Client: Which surface of my target, a ketohydroxyglutarate aldolase from Pseudomonadota, does this nanobody cover?

The target: MNRVNVAVAVAEDARDCIYEVAAACRAVGLDHTATLTSVGVLTGSVEFATLAKLWAIPGVLAVEFERGFQS

The starting nanobody: EVQLLESGGGEVQPGGSLRLSCAASGFTDRVVGSHWYRQAPGKQREWVSTILEDGDTLYASSVKGRFTISRDNAKNTLYLQMSSLRAEDTAVYYCAKKTLGPGGTSAATYWGQGTLVTVKP

Backbone model:
């Protein structure tokens, strides 16, 4: 399994609904770790193949990810 | 040369129905999400509904059970079937599509020009 750590940036106009955005992200496979409400970010991990689906969630401005494997 | 063109707006009585269409052309990148948004006068634009690349649908709580998002991939057209319309549904409705380029390096969101829906009292 190729899981990656992600930070999901929530658009300014969706921050009032950040918990609904988080729920939608969890429904598509985000293993949700934290909601950073002051900066509008959701953290967690997903399968690499799920990155495109996270980007498509309404209210998501950007998806940043890190590789979670060793060289 | 990406274009999104909404149509189907108009005036309707409370309780009425309308179907909005959004014809898409010029997309060369993968479309991962297709959306309807709306903006009432003096208010912020709000999300209405989404259909994902795999066909899963999402709805704002204010429209769930009354609106249905769908698409016809052969016609490159996105639809919003609106039923049980209320005065608070009066707004300019926009379609939007999110894309990813090869390798995920060309993420973009495209917007249409909007179509006006007026629910008369």
């Amino acid at each position: 399994m190729n899981r990656v750590n992600v930070a999901v940036a929530v658009a300014e106009d969706a921050r009032d609904c950040i918990y609904e955005v988080a729920a939608a992200c969890r429904a598509v496979g985000l293993d949700h770790t934290a909601t950073l409400t002051s900066v509008g970010v959701l953290t967690g991990s997903v399968e690499f193949a799920t990155l495109a689906k996270l980007w498509a969630i309404p209210g998501v401005l950007a998806v940043e990810f890190e590789r979670g494997f060793q060289s | 040369e990406v274009q999104l063109l909404e149509s189907g707006g108009g005036e309707v009585q409370p309780g009425g129905s309308l179907r909005l269409s959004c014809a898409a052309s010029g997309f060369t990148d993968r479309v991962v999400g297709s959306h309807w948004y709306r903006q009432a006068p003096g208010k912020q634009r709000e999300w209405v509904s989404t259909i994902l690349e795999d066909g899963d649908t999402l709805y704002a709580s204010s429209v769930k059970g009354r609106f249905t998002i769908s698409r016809d991939n052969a016609k490159n057209t996105l639809y919003l079937q609106m039923s049980s319309l209320r005065a608070e549904d009066t707004a300019v409705y926009y379609c939007a599509k999110k894309t990813l380029g090869p390798g995920g390096t060309s993420a973009a969101t495209y917007w249409g020009q909007g179509t006006l829906v007026t629910v008369k009292p």

Consultant: Mainly a helix bearing Ala52, Lys53, Trp55 and Ala56, and the following loop around Pro58. All structures here are computer models, and the binding outcomes are predictions drawn from them, not measurements. Numbering is sequential along each chain, with no antibody scheme.

Client: The first step is alanine 107 to isoleucine in CDR3, where alanine rests on target Trp55. Would that make a poorer binder?

Consultant: Yes, a poorer one, by prediction. No reliable pose emerges, perhaps because the branched side chain lacks room.

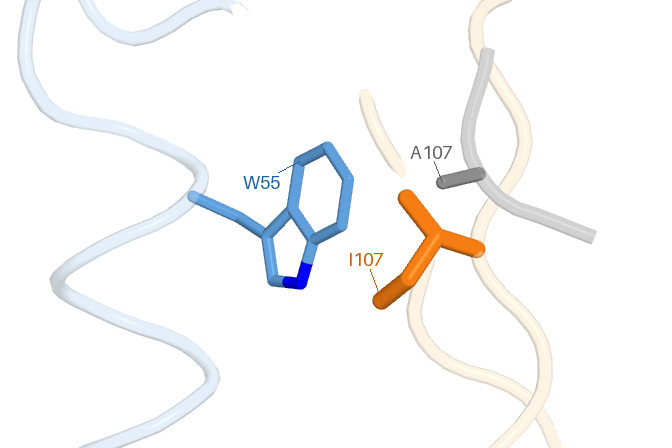
Alanine 107 to isoleucine beside target Trp55, with the old side chain gray, the new one orange and target residues blue. These views use one predicted model apiece and draw its polar contacts as dashes; the discussion ignores those that don't recur across predictions.

Client: CDR3's Thr105 has no steady target contact. Would you expect threonine 105 to tyrosine to loosen the hold?

Consultant: No, the predicted hold tightens, making this the running best. The ring meets target Phe65, which seems to outweigh lost contacts, including binder Arg45's salt bridge to target Asp13.

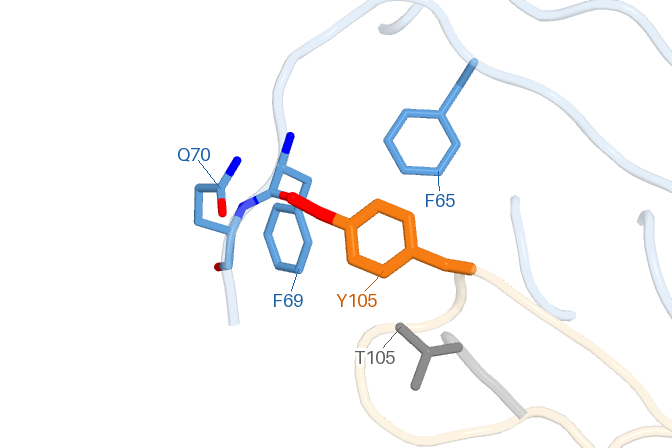
Threonine 105 to tyrosine with target Phe65, Phe69 and Gln70, the old binder laid onto the new pose.

Client: I only have budget for improvements. Does leucine 100 to phenylalanine qualify? This CDR3 leucine touches target Ala52 and Trp55.

Consultant: It doesn't; predicted binding goes down. Phenylalanine keeps Ala52, but both it and binder Ala107 lose Trp55. A flat ring probably fits less snugly.

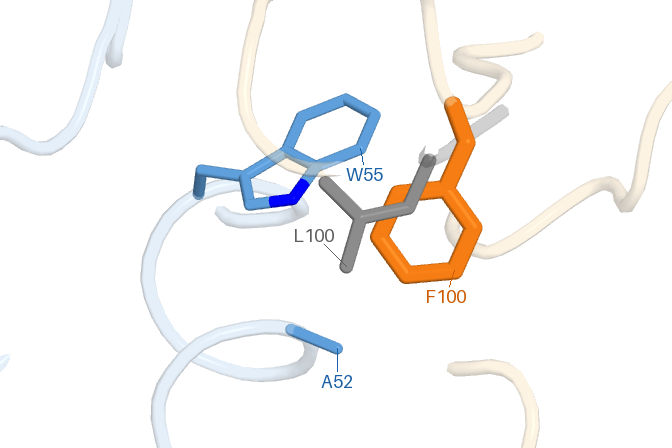
Leucine 100 to phenylalanine with target Ala52 and Trp55.

Client: CDR1's Val32 sits against target Ala56. True or false: valine 32 to tryptophan strengthens binding.

Consultant: False; modelled binding gets far weaker. There is no convincing pose, suggesting the indole is too bulky.

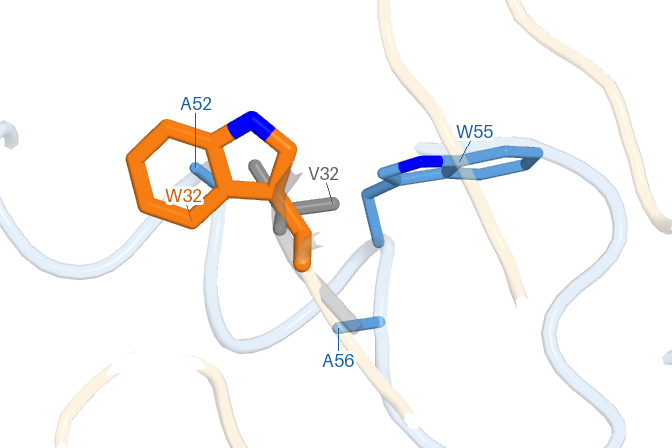
Valine 32 to tryptophan with target Ala52, Trp55 and Ala56.

Client: CDR3's Lys98 lies against target Trp55 and hydrogen-bonds to the backbone of Trp55 and Val60. Say we change lysine 98 to methionine. Gain, loss, or no real change?

Consultant: A predicted loss. Methionine still touches Trp55 but cannot donate those hydrogen bonds, which likely explains it.

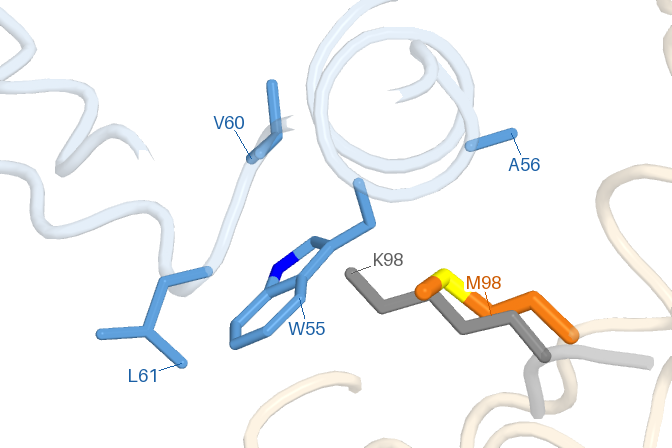
Lysine 98 to methionine with target Trp55, Ala56, Val60 and Leu61.

Client: Suppose we mutate tyrosine 105 to arginine, replacing the ring on target Phe65. A poorer binder?

Consultant: No, a better one by prediction, and the new running best. Arginine keeps the Phe65 contact and hydrogen-bonds to its backbone, apparently outweighing the like charge of nearby target Arg67.

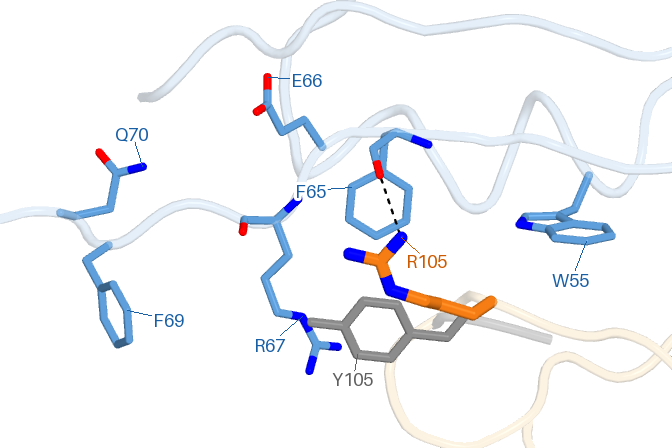
Tyrosine 105 to arginine with target residues including Phe65 and Arg67.

Client: CDR1's Gly33 grazes target Ala56. Would glycine 33 to tyrosine loosen the hold?

Consultant: Yes, the computed hold loosens greatly. No dependable pose appears; the ring probably collides with the helix.

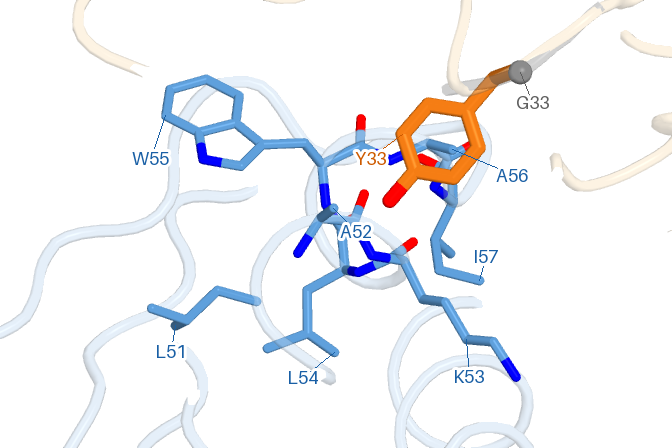
Glycine 33 to tyrosine, laid onto the earlier design's pose, with target Leu51 through Ile57.

Client: CDR2's Leu52 contacts target Ala56. Does leucine 52 to isoleucine earn a place in my budget?

Consultant: It doesn't; predicted binding is flat, so leucine stays. Isoleucine touches target Lys53 as well as Ala56, but presumably offers much the same hydrophobic surface.

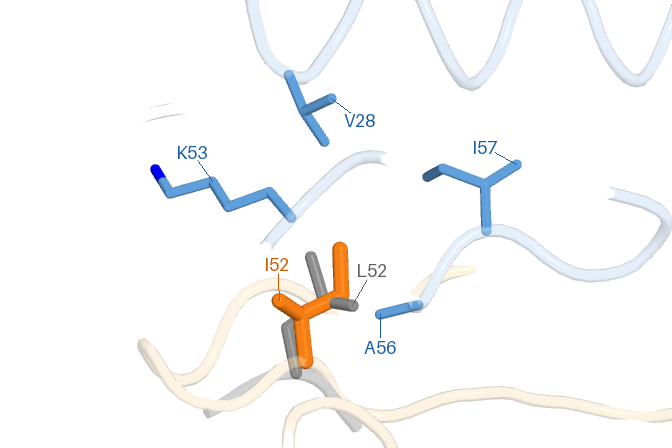
Leucine 52 to isoleucine with target Val28, Lys53, Ala56 and Ile57.

Client: CDR1's His35 only brushes target Ala56. True or false: histidine 35 to arginine strengthens binding.

Consultant: False; expected binding is much weaker, with no trustworthy pose. A long, charged side chain may be hard to accommodate here.

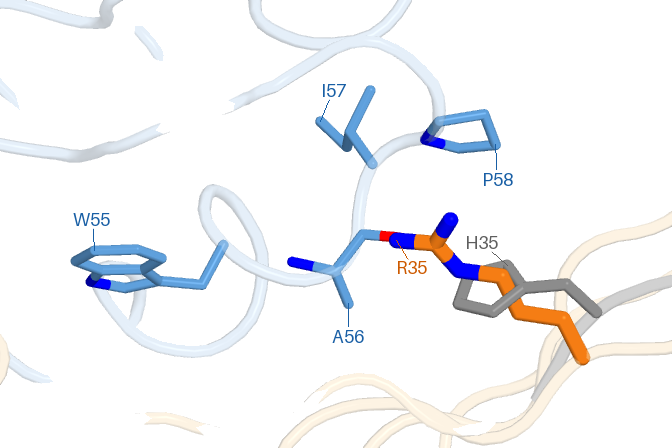
Histidine 35 to arginine with target Trp55 through Pro58.

Client: Back to binder Leu52, on target Ala56. With leucine 52 to phenylalanine, is there gain, loss, or no real change?

Consultant: A predicted gain, and this becomes the running best. The ring spans target Val28, Lys53, Ala56 and Ile57, plausibly burying more hydrophobic surface. Binder Asp56 also settles against Lys53.

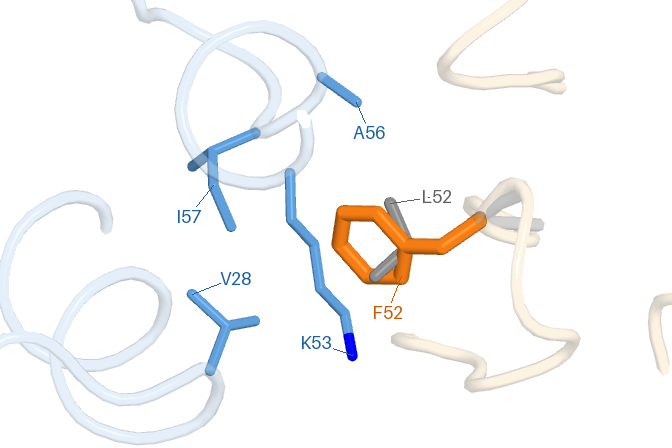
Leucine 52 to phenylalanine with target Val28, Lys53, Ala56 and Ile57.

Client: Suppose glycine 33 to serine were present, where glycine skims target Ala56. Would the binder be poorer?

Consultant: Yes, far poorer in the prediction. Serine touches Ala56 and hydrogen-bonds to its backbone, but the pose shifts and binder Asp54 loses its salt bridge to target Lys53. Even a small side chain seems to displace the binder.

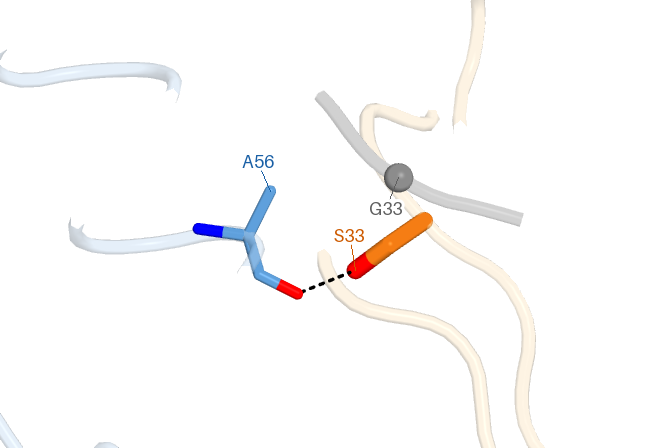
Glycine 33 to serine with target Ala56.

Client: CDR2's Leu58 has only faint contact with target Ala24 and Ile57. Would you expect leucine 58 to serine to loosen the hold?

Consultant: Yes, the modelled hold loosens sharply. Serine just reaches target Ala27, the binder moves, and its Trp47, Phe52 and Leu100 each lose contact with part of the site. Leucine may brace its neighbours.

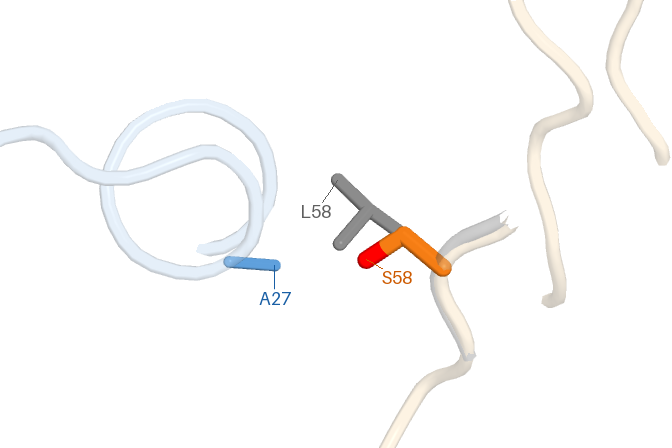
Leucine 58 to serine with target Ala27, the old binder laid onto the new pose.

Client: Does glycine 33 to histidine, at that light contact with target Ala56, qualify for my budget?

Consultant: It doesn't; predicted binding falls steeply, and no credible pose emerges. As with tyrosine and serine, lack of space is the likely cause.

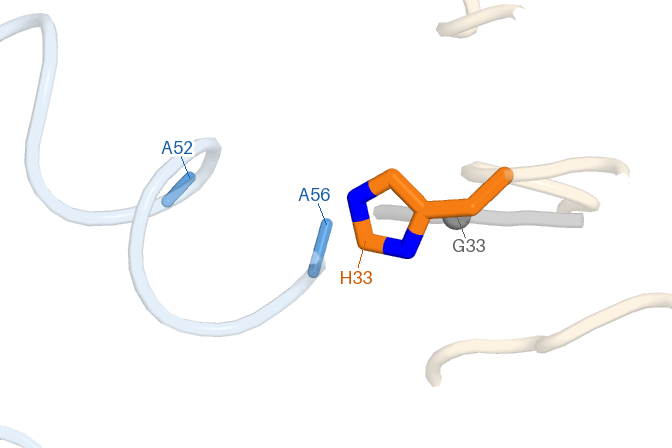
Glycine 33 to histidine with target Ala52 and Ala56.

Client: CDR2's Asp54 forms a salt bridge with target Lys53. True or false: aspartate 54 to glutamine strengthens binding.

Consultant: False; computed binding is far weaker. Neutral glutamine hardly reaches Lys53, so the missing charge probably matters. Binder Asp56 also loses packing on Lys53, Gly104 its hydrogen bond to target Trp55, and Arg105 its packing on target Phe65.

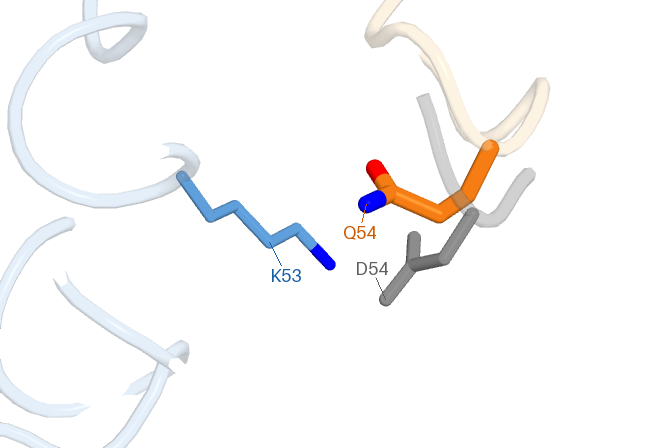
Aspartate 54 to glutamine with target Lys53.

Client: Binder Phe52 covers target Val28, Lys53, Ala56 and Ile57. Say we change phenylalanine 52 to tyrosine. Gain, loss, or neither?

Consultant: A large predicted loss, with no reliable pose. The added hydroxyl may be crowded, or buried without a partner.

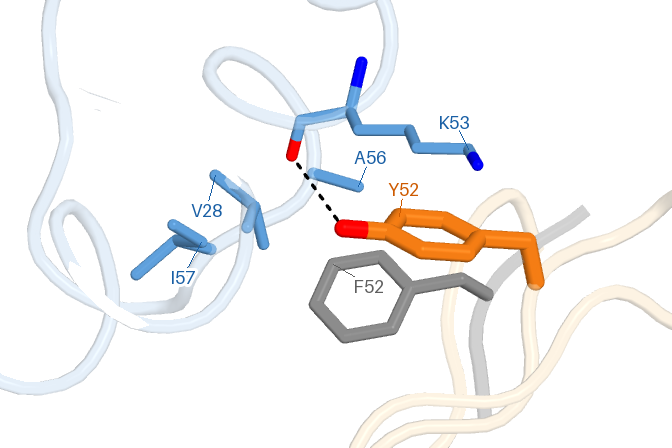
Phenylalanine 52 to tyrosine with target Val28, Lys53, Ala56 and Ile57.

Client: CDR3's Ser106 grazes target Trp55. Suppose the next step is serine 106 to tyrosine. A poorer binder?

Consultant: Yes, a much poorer one is predicted. Tyrosine reaches target Leu61 and Ala62, but binder Lys98 and Leu100 lose some packing, and Gly104 its bond to Trp55. The ring probably pulls CDR3 out of place.

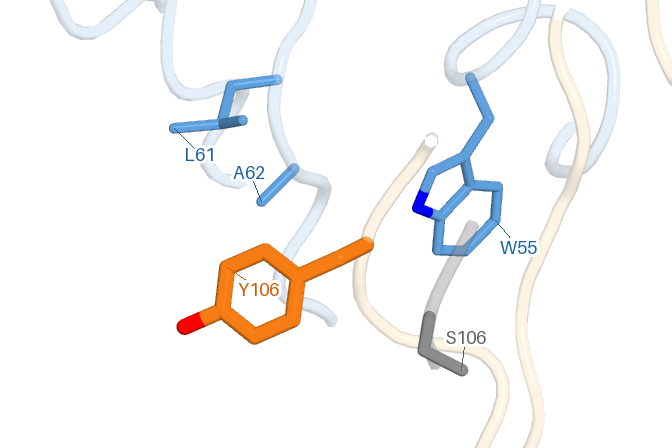
Serine 106 to tyrosine with target Trp55, Leu61 and Ala62.

Client: Would valine 32 to methionine, where valine rests on target Ala56, loosen the hold?

Consultant: Yes, the predicted hold loosens greatly. Methionine touches target Trp55 and Ala56, but the pose shifts, parting binder Trp47 from target Pro58 and binder Phe52 from target Ile57. Like tryptophan, it seems too large.

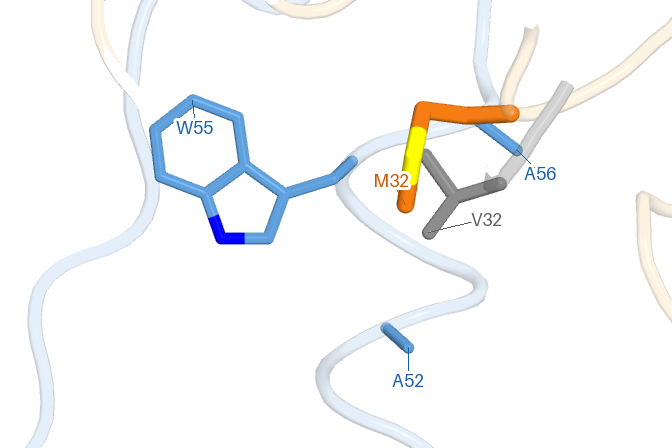
Valine 32 to methionine with target Ala52, Trp55 and Ala56.

Client: Which design is best overall?

Consultant: The one carrying two mutations, leucine 52 to phenylalanine and threonine 105 to arginine. It is predicted to bind far better than the start, with moderate confidence in the modelled interface.

Its sequence: EVQLLESGGGEVQPGGSLRLSCAASGFTDRVVGSHWYRQAPGKQREWVSTIFEDGDTLYASSVKGRFTISRDNAKNTLYLQMSSLRAEDTAVYYCAKKTLGPGGRSAATYWGQGTLVTVKP

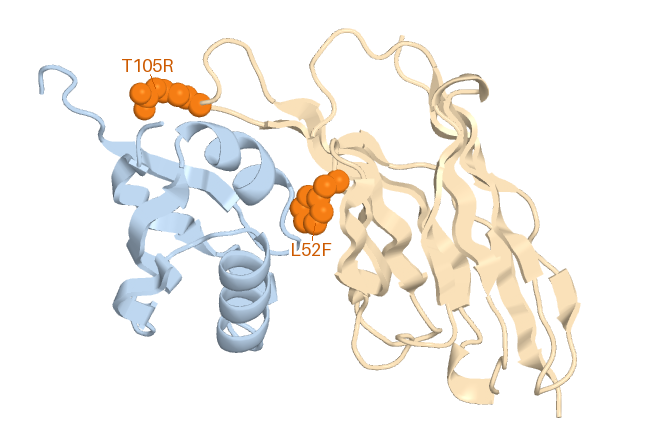
The final complex, target pale blue and binder pale orange, with side chains that differ from the start as orange spheres.

Client: So what does this target want from a binder?

Consultant: The predictions favor phenylalanine at binder position 52, over the hydrophobic patch around target Val28 and Ile57, and arginine at 105, against target Phe65. They favor a negative charge at 54, which joins binder Asp56 in pairing with target Lys53, and lysine at 98 to hydrogen-bond with the target backbone. Binder Leu100, Gly104 and Ala107 hold target Trp55, while binder Trp47 covers target Pro58.

They also favor keeping the binder's Val32, Gly33, His35 and Leu58, modest as their contacts look. They argue against extra bulk at 32, 33, 100, 106 and 107, and against a hydroxyl on the ring at 52. A new contact seems to help only when the existing grip on the helix survives.